The target was a bacterial kinase, or possibly a single domain of one. The site addressed by the binder combined a helical surface with a short strand and the neighbouring loops.

Target sequence: MEAVILVGIQATGKSTFYHHQFGRTHVRINLDMLKTRHREQQFLDTCLVTRQRFVVDNTNPTPAERQRYIQPAQQQGFSITGYYFESKLAAALIRNCDRTPDQRIPDKGIRGTASRLILPTYDEGFDQLFSVRLLPHQQFSVEDWQL

The starting design was a 93-residue minibinder: QEPLSRRQRRRLEAVRPRLERRLRRALRRAYGARSARIVDARADSPGTLHVFVQTDDGRIFLFLLYLADNEVAGIGNIDNPDEPVNATFTLDQ

Backbone model:
């Protein structure tokens, strides 16, 4: 069973990437859709108990935030795959400005996430790590993790 | 997972027609199901129910119902991990 953790600031293509690559095979865990950490935890626990493959489509900027998913998934024998989305603040702010009003967030939120972002490492418990760069026309470049 | 309390059962029954309509829509979109109905429900916690939904071909899908605001989130086929259901919706008030 696979647990996929997406990592990156807002407006870097995480949700589009989920839908393209995992939407047919993996359940989506997304805090904005689930609304609270309590509901997210119940949803996660259900995925683990029922042996469902899942993708955590959140910003996940710090190791502590990523451990919320990595630790319980490893304890249940899931493999852990990470995708780091290139998180260049200026580009993300521009893309956020082009979002629809209901998806757009205040720039302060993106800046706050960017200031907290710590690159993922294998020591966190990832079995695989990849880098993702958003290209024009909602395409993606995916490469093996390079230190 | 626990049997439903009387209160939980009443809450589920109050929304059942709307809930089944939305569950049918979700499973038709995801798997082409022609029909779907709730065949069981269990308590995950006082405010969260596991809802088991059977489609016309006998598959059983699990959803979570959050009672505070009637939000529903799909999990997948309980017997096949390759069949997720990615549906999240809130029932109308």

On the target, Arg39, Gln42, Phe43 and Thr46 lay along a helix, with Met33, Lys35, Gln52 and the stretch from Gly23 to Arg28 extending the site. The binder met this surface with its strands and loops. Each candidate carried one replacement and was compared with the current lead, initially the starting design. All structures and outcomes described here were predicted by a model, not measured in experiments.

Applied to the starting design, A68Y was predicted to disfavor binding strongly. The binder's Ala68 sat in a loop, only grazing target Arg39, and the tyrosine variant could not be placed reliably on the target. The ring may have been too bulky for this position, although there were no dependable contacts to confirm that.

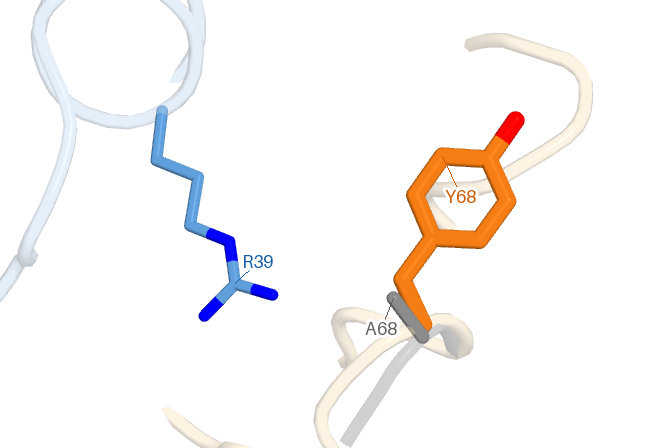
A68Y laid onto the earlier design's pose near target Arg39, with the old side chain in gray, the new one in orange and target residues in blue. The close-ups each come from a single predicted structure, whose polar contacts are dashed; the description keeps to bonds found in a majority of the models.

With Y66F, predicted binding got better, and this candidate became the current lead. Tyr66, on the binder's third strand, had rested against target Arg39 and hydrogen-bonded to its backbone. Phenylalanine gave up that bond, kept the packing and also reached target Leu34, while binder Leu64 lost its contact with target Thr46. A purely nonpolar ring apparently suited this spot better than one bearing a hydroxyl.

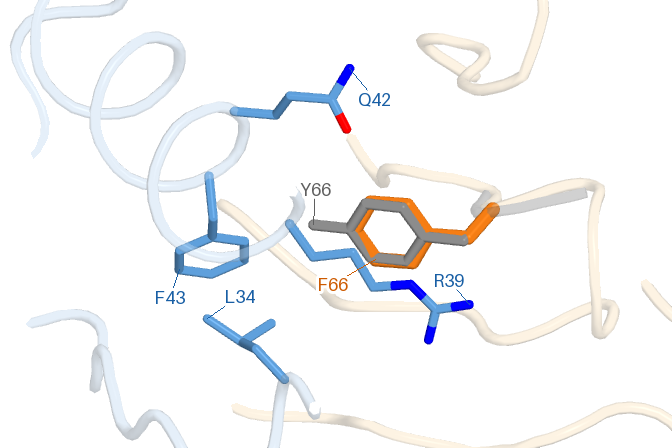
Y66F with target Leu34, Arg39, Gln42 and Phe43.

Carrying N86V, the binder formed a weaker modelled interaction than the current lead did. From a binder loop, Asn86 had hydrogen-bonded to target Tyr18 and to the backbone of Gly23, His26 and Arg28. Valine made only glancing contact there, and its nonpolar side chain was probably a poor partner for these polar groups.

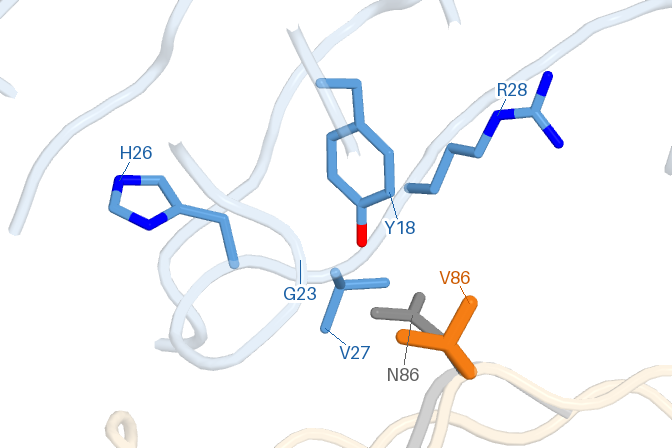
N86V with target Tyr18, Gly23, His26, Val27 and Arg28.

When A68D was put into the binder, predicted affinity rose, and the replacement was carried forward. Where alanine had scarcely reached target Arg39, aspartate formed a salt bridge, joining binder Asp69 and Glu71 around the same arginine. The contrast with tyrosine suggested that this loop position suited a compact, negatively charged side chain.

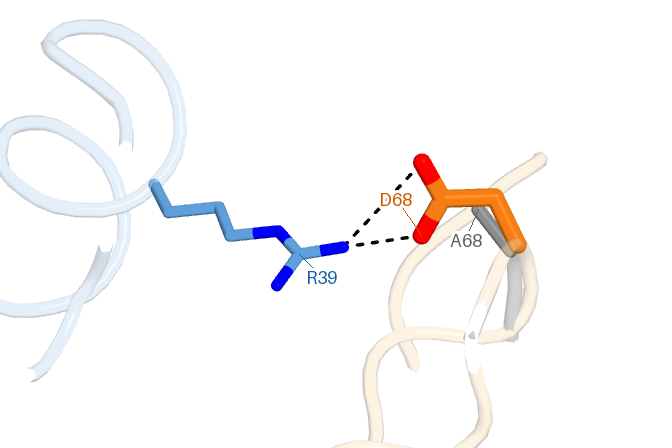
A68D with target Arg39.

Once introduced, D82G improved computed binding and was also kept. The binder's loop residue Asp82 had formed a salt bridge with target Arg53, whereas glycine merely brushed target Arg24, Thr25 and Arg53. The contacts did not explain the gain, although glycine may have let the loop adopt a more comfortable conformation.

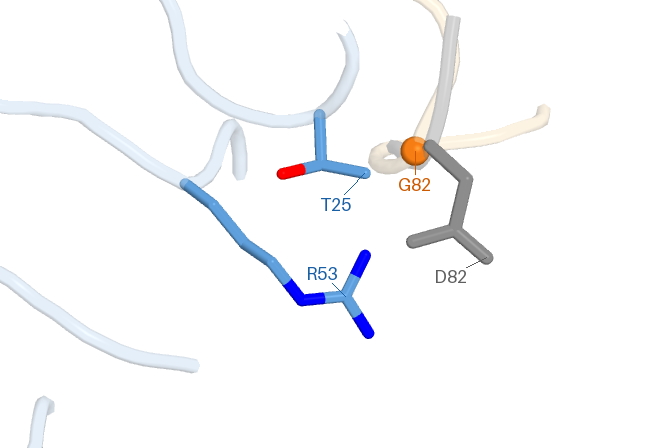
D82G with target Thr25 and Arg53.

Applied to the current lead, I75R heavily disfavored predicted binding. Ile75, on the binder's fourth strand, had nestled against target Phe43, Thr46 and Gln52, and no trustworthy arrangement of the complex emerged with arginine. A long, charged side chain was presumably hard to bury against this largely nonpolar patch.

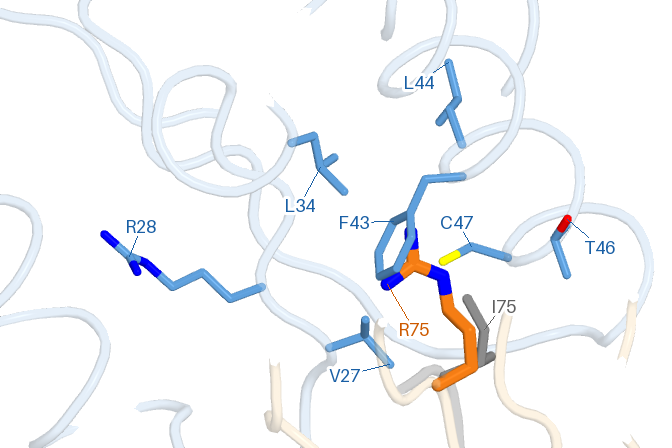
I75R laid onto the earlier design's pose, with target residues including Val27, Phe43, Thr46 and Cys47.

In the case of D44L, modelled binding got better, making this candidate the current lead. Asp44, on the binder's first strand, had hardly met target Gln42, but leucine packed against it. Binder His50 and Leu62 also gained packing against target Thr46, so the benefit may have come from a closer fit along the helix as well as from the leucine itself.

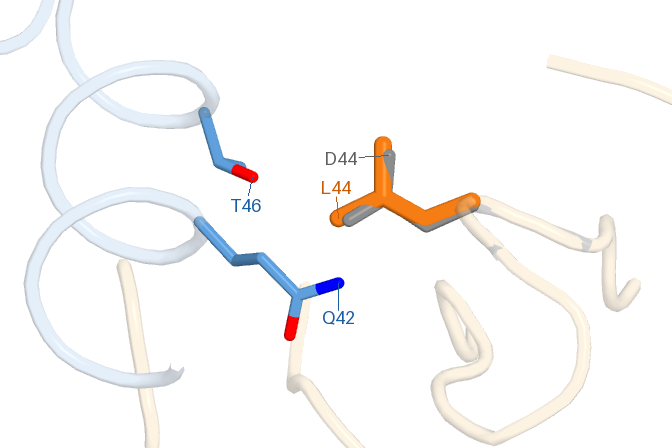
D44L with target Gln42 and Thr46.

Carrying L44Y, the binder formed a predicted interaction that roughly matched that of the current lead, so leucine stayed. Tyrosine preserved the contact with target Gln42 and added packing and a hydrogen bond to target Asp45. The packing against Gln42 that both side chains supplied seemed to be sufficient, since the added contacts brought no clear advantage.

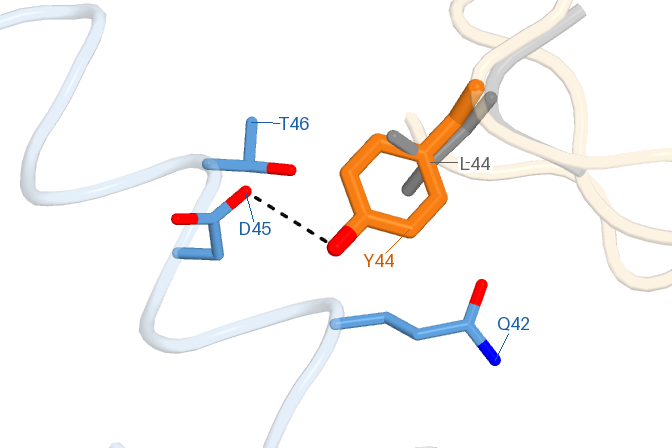
L44Y with target Gln42, Asp45 and Thr46.

When T48V was put into the binder, computed affinity fell. Thr48, on the binder's second strand, had both packed against and hydrogen-bonded to target Gln42. Valine, similar in shape but lacking the hydroxyl, only skimmed target His38 and Gln42. Elsewhere in the binder, Ser45 lost its hydrogen bond to Gln42, Asp68 lost its salt bridge to target Arg39, and Glu71 shifted its packing from target Lys35 to Arg39. The hydroxyl thus appeared to help align the binder on the helix.

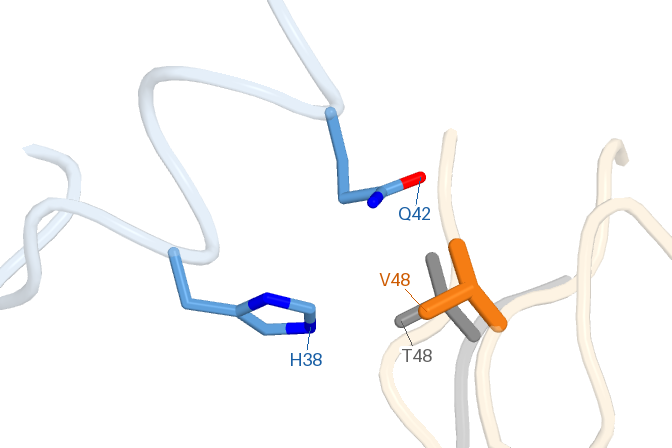
T48V with target His38 and Gln42.

Introduced into the current lead, I75H severely impaired predicted binding. Histidine retained isoleucine's contacts with target Phe43, Thr46 and Gln52, reached Val27 and Cys47, and hydrogen-bonded to the Cys47 backbone. These contacts alone did not account for the loss. Together with the arginine result, it suggested a cost for burying a polar, differently shaped side chain here.

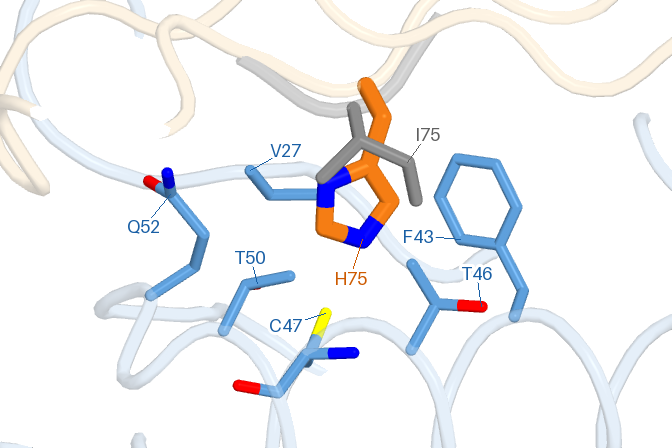
I75H with target Val27, Phe43, Thr46, Cys47, Thr50 and Gln52.

T88V was essentially neutral for modelled binding and was not adopted. On the binder's fifth strand, threonine and valine both lay against target Met33. Unlike at binder position 48, the hydroxyl had made no hydrogen bond to the target, which may be why a side chain of similar shape served equally well.

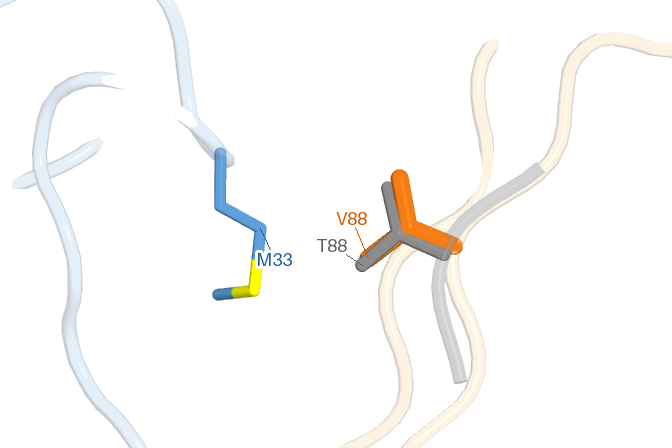
T88V with target Met33.

With L62E, predicted binding got much worse. Leu62, on the binder's third strand, had packed against target Thr46, and the glutamate variant yielded no reliable binding geometry. The replacement probably exchanged a nonpolar contact for a charge that was partly shielded from water and lacked a positive partner.

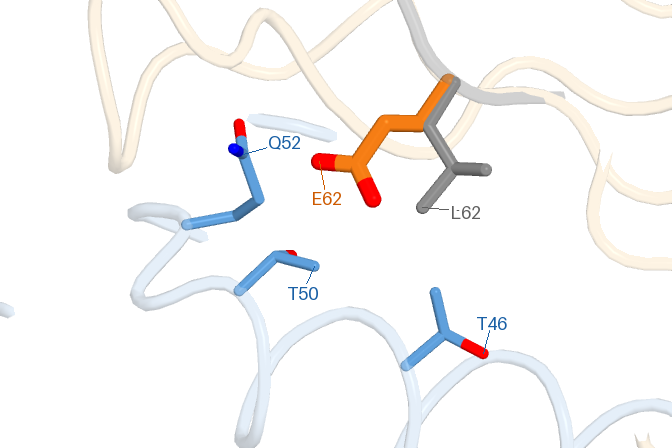
L62E laid onto the earlier design's pose near target Thr46, Thr50 and Gln52.

Carrying N86D, the binder was predicted to interact about as strongly as the current lead, and asparagine was retained. Aspartate lost the hydrogen bonds of binder Asn86 and made only marginal contact with target Tyr18, His19, Arg28 and Met33. Loss of those bonds was therefore unlikely to be the whole reason valine had fared worse. A small polar side chain may have mattered more than the particular bonds.

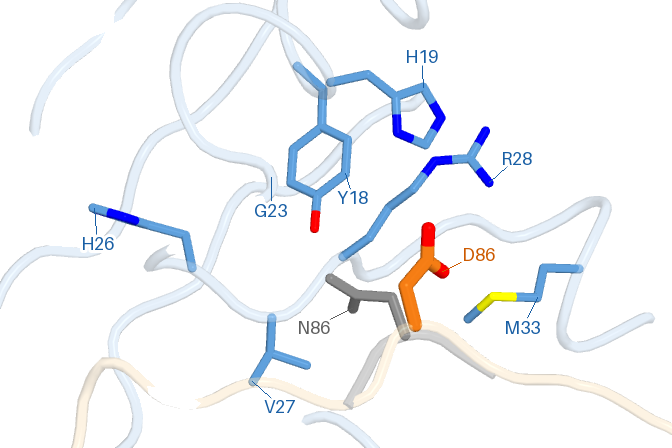
N86D with target residues including Tyr18, His19, Arg28 and Met33.

When Q93D was put into the binder, expected affinity held, and the current lead was unchanged. Neither glutamine nor aspartate made a persistent target contact from the binder's C-terminus, so the added charge was probably too remote to matter.

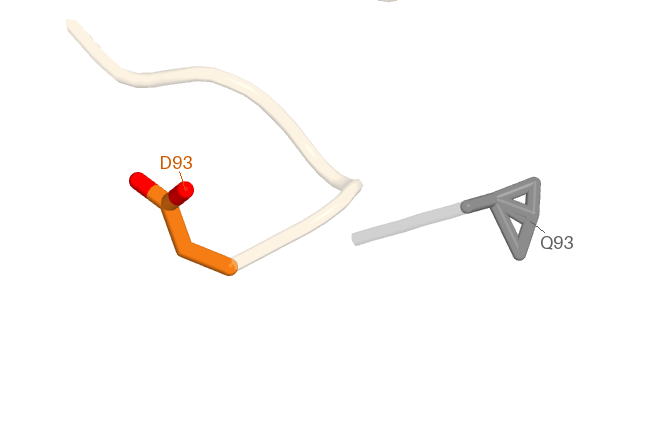
Q93D, with the old binder laid onto the new pose and no target residue close enough to be drawn.

Introducing D69E had no appreciable effect on computed binding, and aspartate stayed in this binder loop. Glutamate maintained the salt bridge to target Arg39 and added packing against it, but the neighbouring binder Asp68 lost its own bridge. The two acids may have competed for the arginine, with gain and loss cancelling.

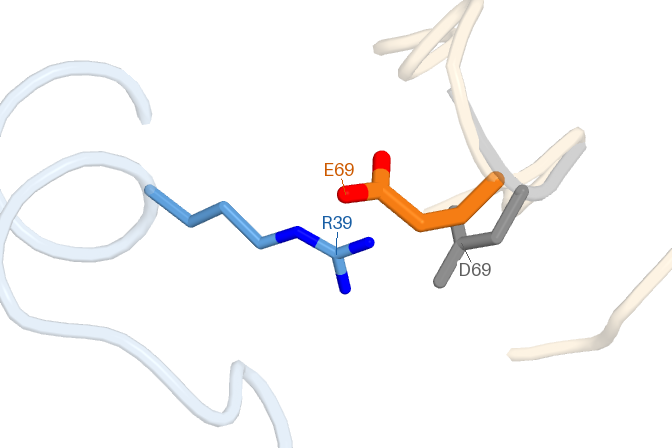
D69E with target Arg39.

Applied to the current lead, L64R strongly disfavored binding in the prediction. Leu64, on the binder's third strand, had lain against target Phe43 and Thr46, whereas the arginine variant could not be positioned with confidence. A likely cause was the placement of a bulky positive group on a nonpolar surface, close to the like charge of target Arg39.

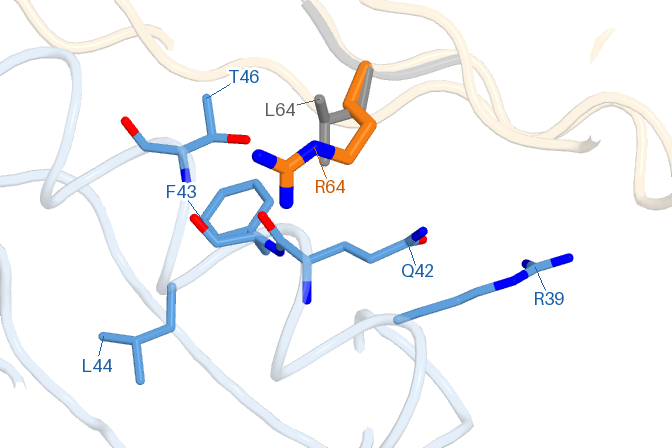
L64R laid onto the earlier design's pose, with target residues including Arg39, Gln42, Phe43 and Thr46.

As for G74Q, modelled binding got far worse. Gly74, on the binder's fourth strand, had only lightly touched target Val27 and Phe43, and glutamine made similarly faint contact with Phe43. The contacts offered little explanation. Lying between binder Ala73 and Ile75, which both met Phe43, a larger residue may have disturbed the strand or its fit within the binder.

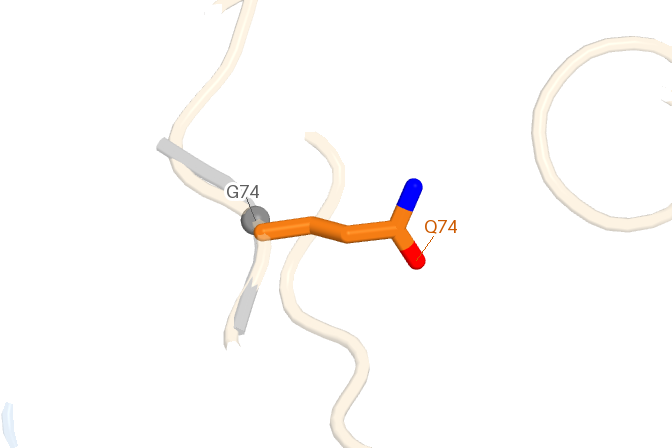
G74Q, with no target residue close enough to be drawn.

Carrying E71Y, the binder formed an interaction of about the same predicted strength as the current lead, and the replacement was not kept. Glu71, on the binder's fourth strand, had packed against target Lys35 and formed salt bridges with Lys35 and Arg39. Tyrosine kept the packing and hydrogen-bonded to the backbone of target Met33, which plausibly offset the lost charge pairs.

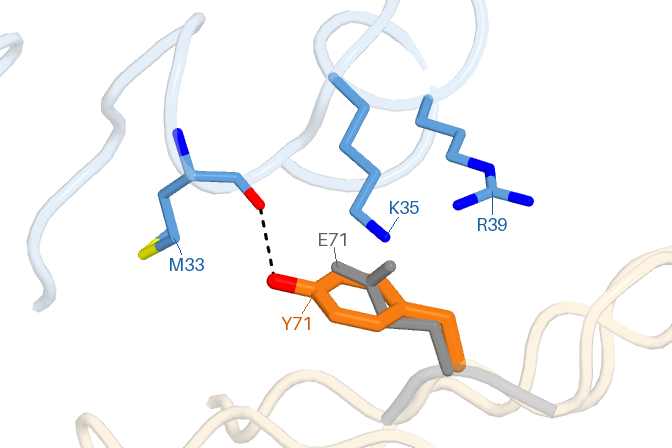
E71Y with target Met33, Lys35 and Arg39.

The best design overall carried D44L+Y66F+A68D+D82G and was predicted to bind far better than the starting design, with a confidently modelled interface.

Final sequence: QEPLSRRQRRRLEAVRPRLERRLRRALRRAYGARSARIVDARALSPGTLHVFVQTDDGRIFLFLLFLDDNEVAGIGNIDNPGEPVNATFTLDQ

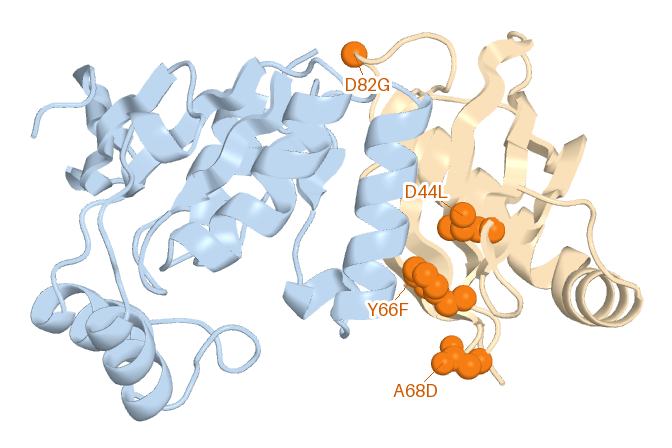
The whole final complex, with the target in pale blue, the binder in pale orange and the side chains that differ from the start as orange spheres.

Taken together, the predictions favored a nonpolar centre over target Phe43 and Thr46, supplied by binder Leu62, Leu64, Ala73 and Ile75, with glycine retained at position 74. Beside it, target Gln42 was best met by a hydroxyl at binder position 48 and a packing side chain, leucine or tyrosine, at position 44. Binder Ser45, His50 and Asn77 added hydrogen bonds, and Pro81 and Pro84 added packing, but these positions and Ala73 were not varied.

Around target Arg39 and Lys35, the predictions favored phenylalanine at binder position 66, which in the final complex packed against Arg39 alone, and aspartate at 68. Either acid served at binder position 69, and glutamate or tyrosine at 71. Elsewhere in the binder, glycine was preferred to aspartate at 82 and a small polar residue to valine at 86, while positions 88 and 93 tolerated the replacements tried. The changes most clearly to avoid, according to the predictions, were charged or polar side chains at binder positions 62, 64 and 75, a larger residue at 74 and a bulky ring at 68.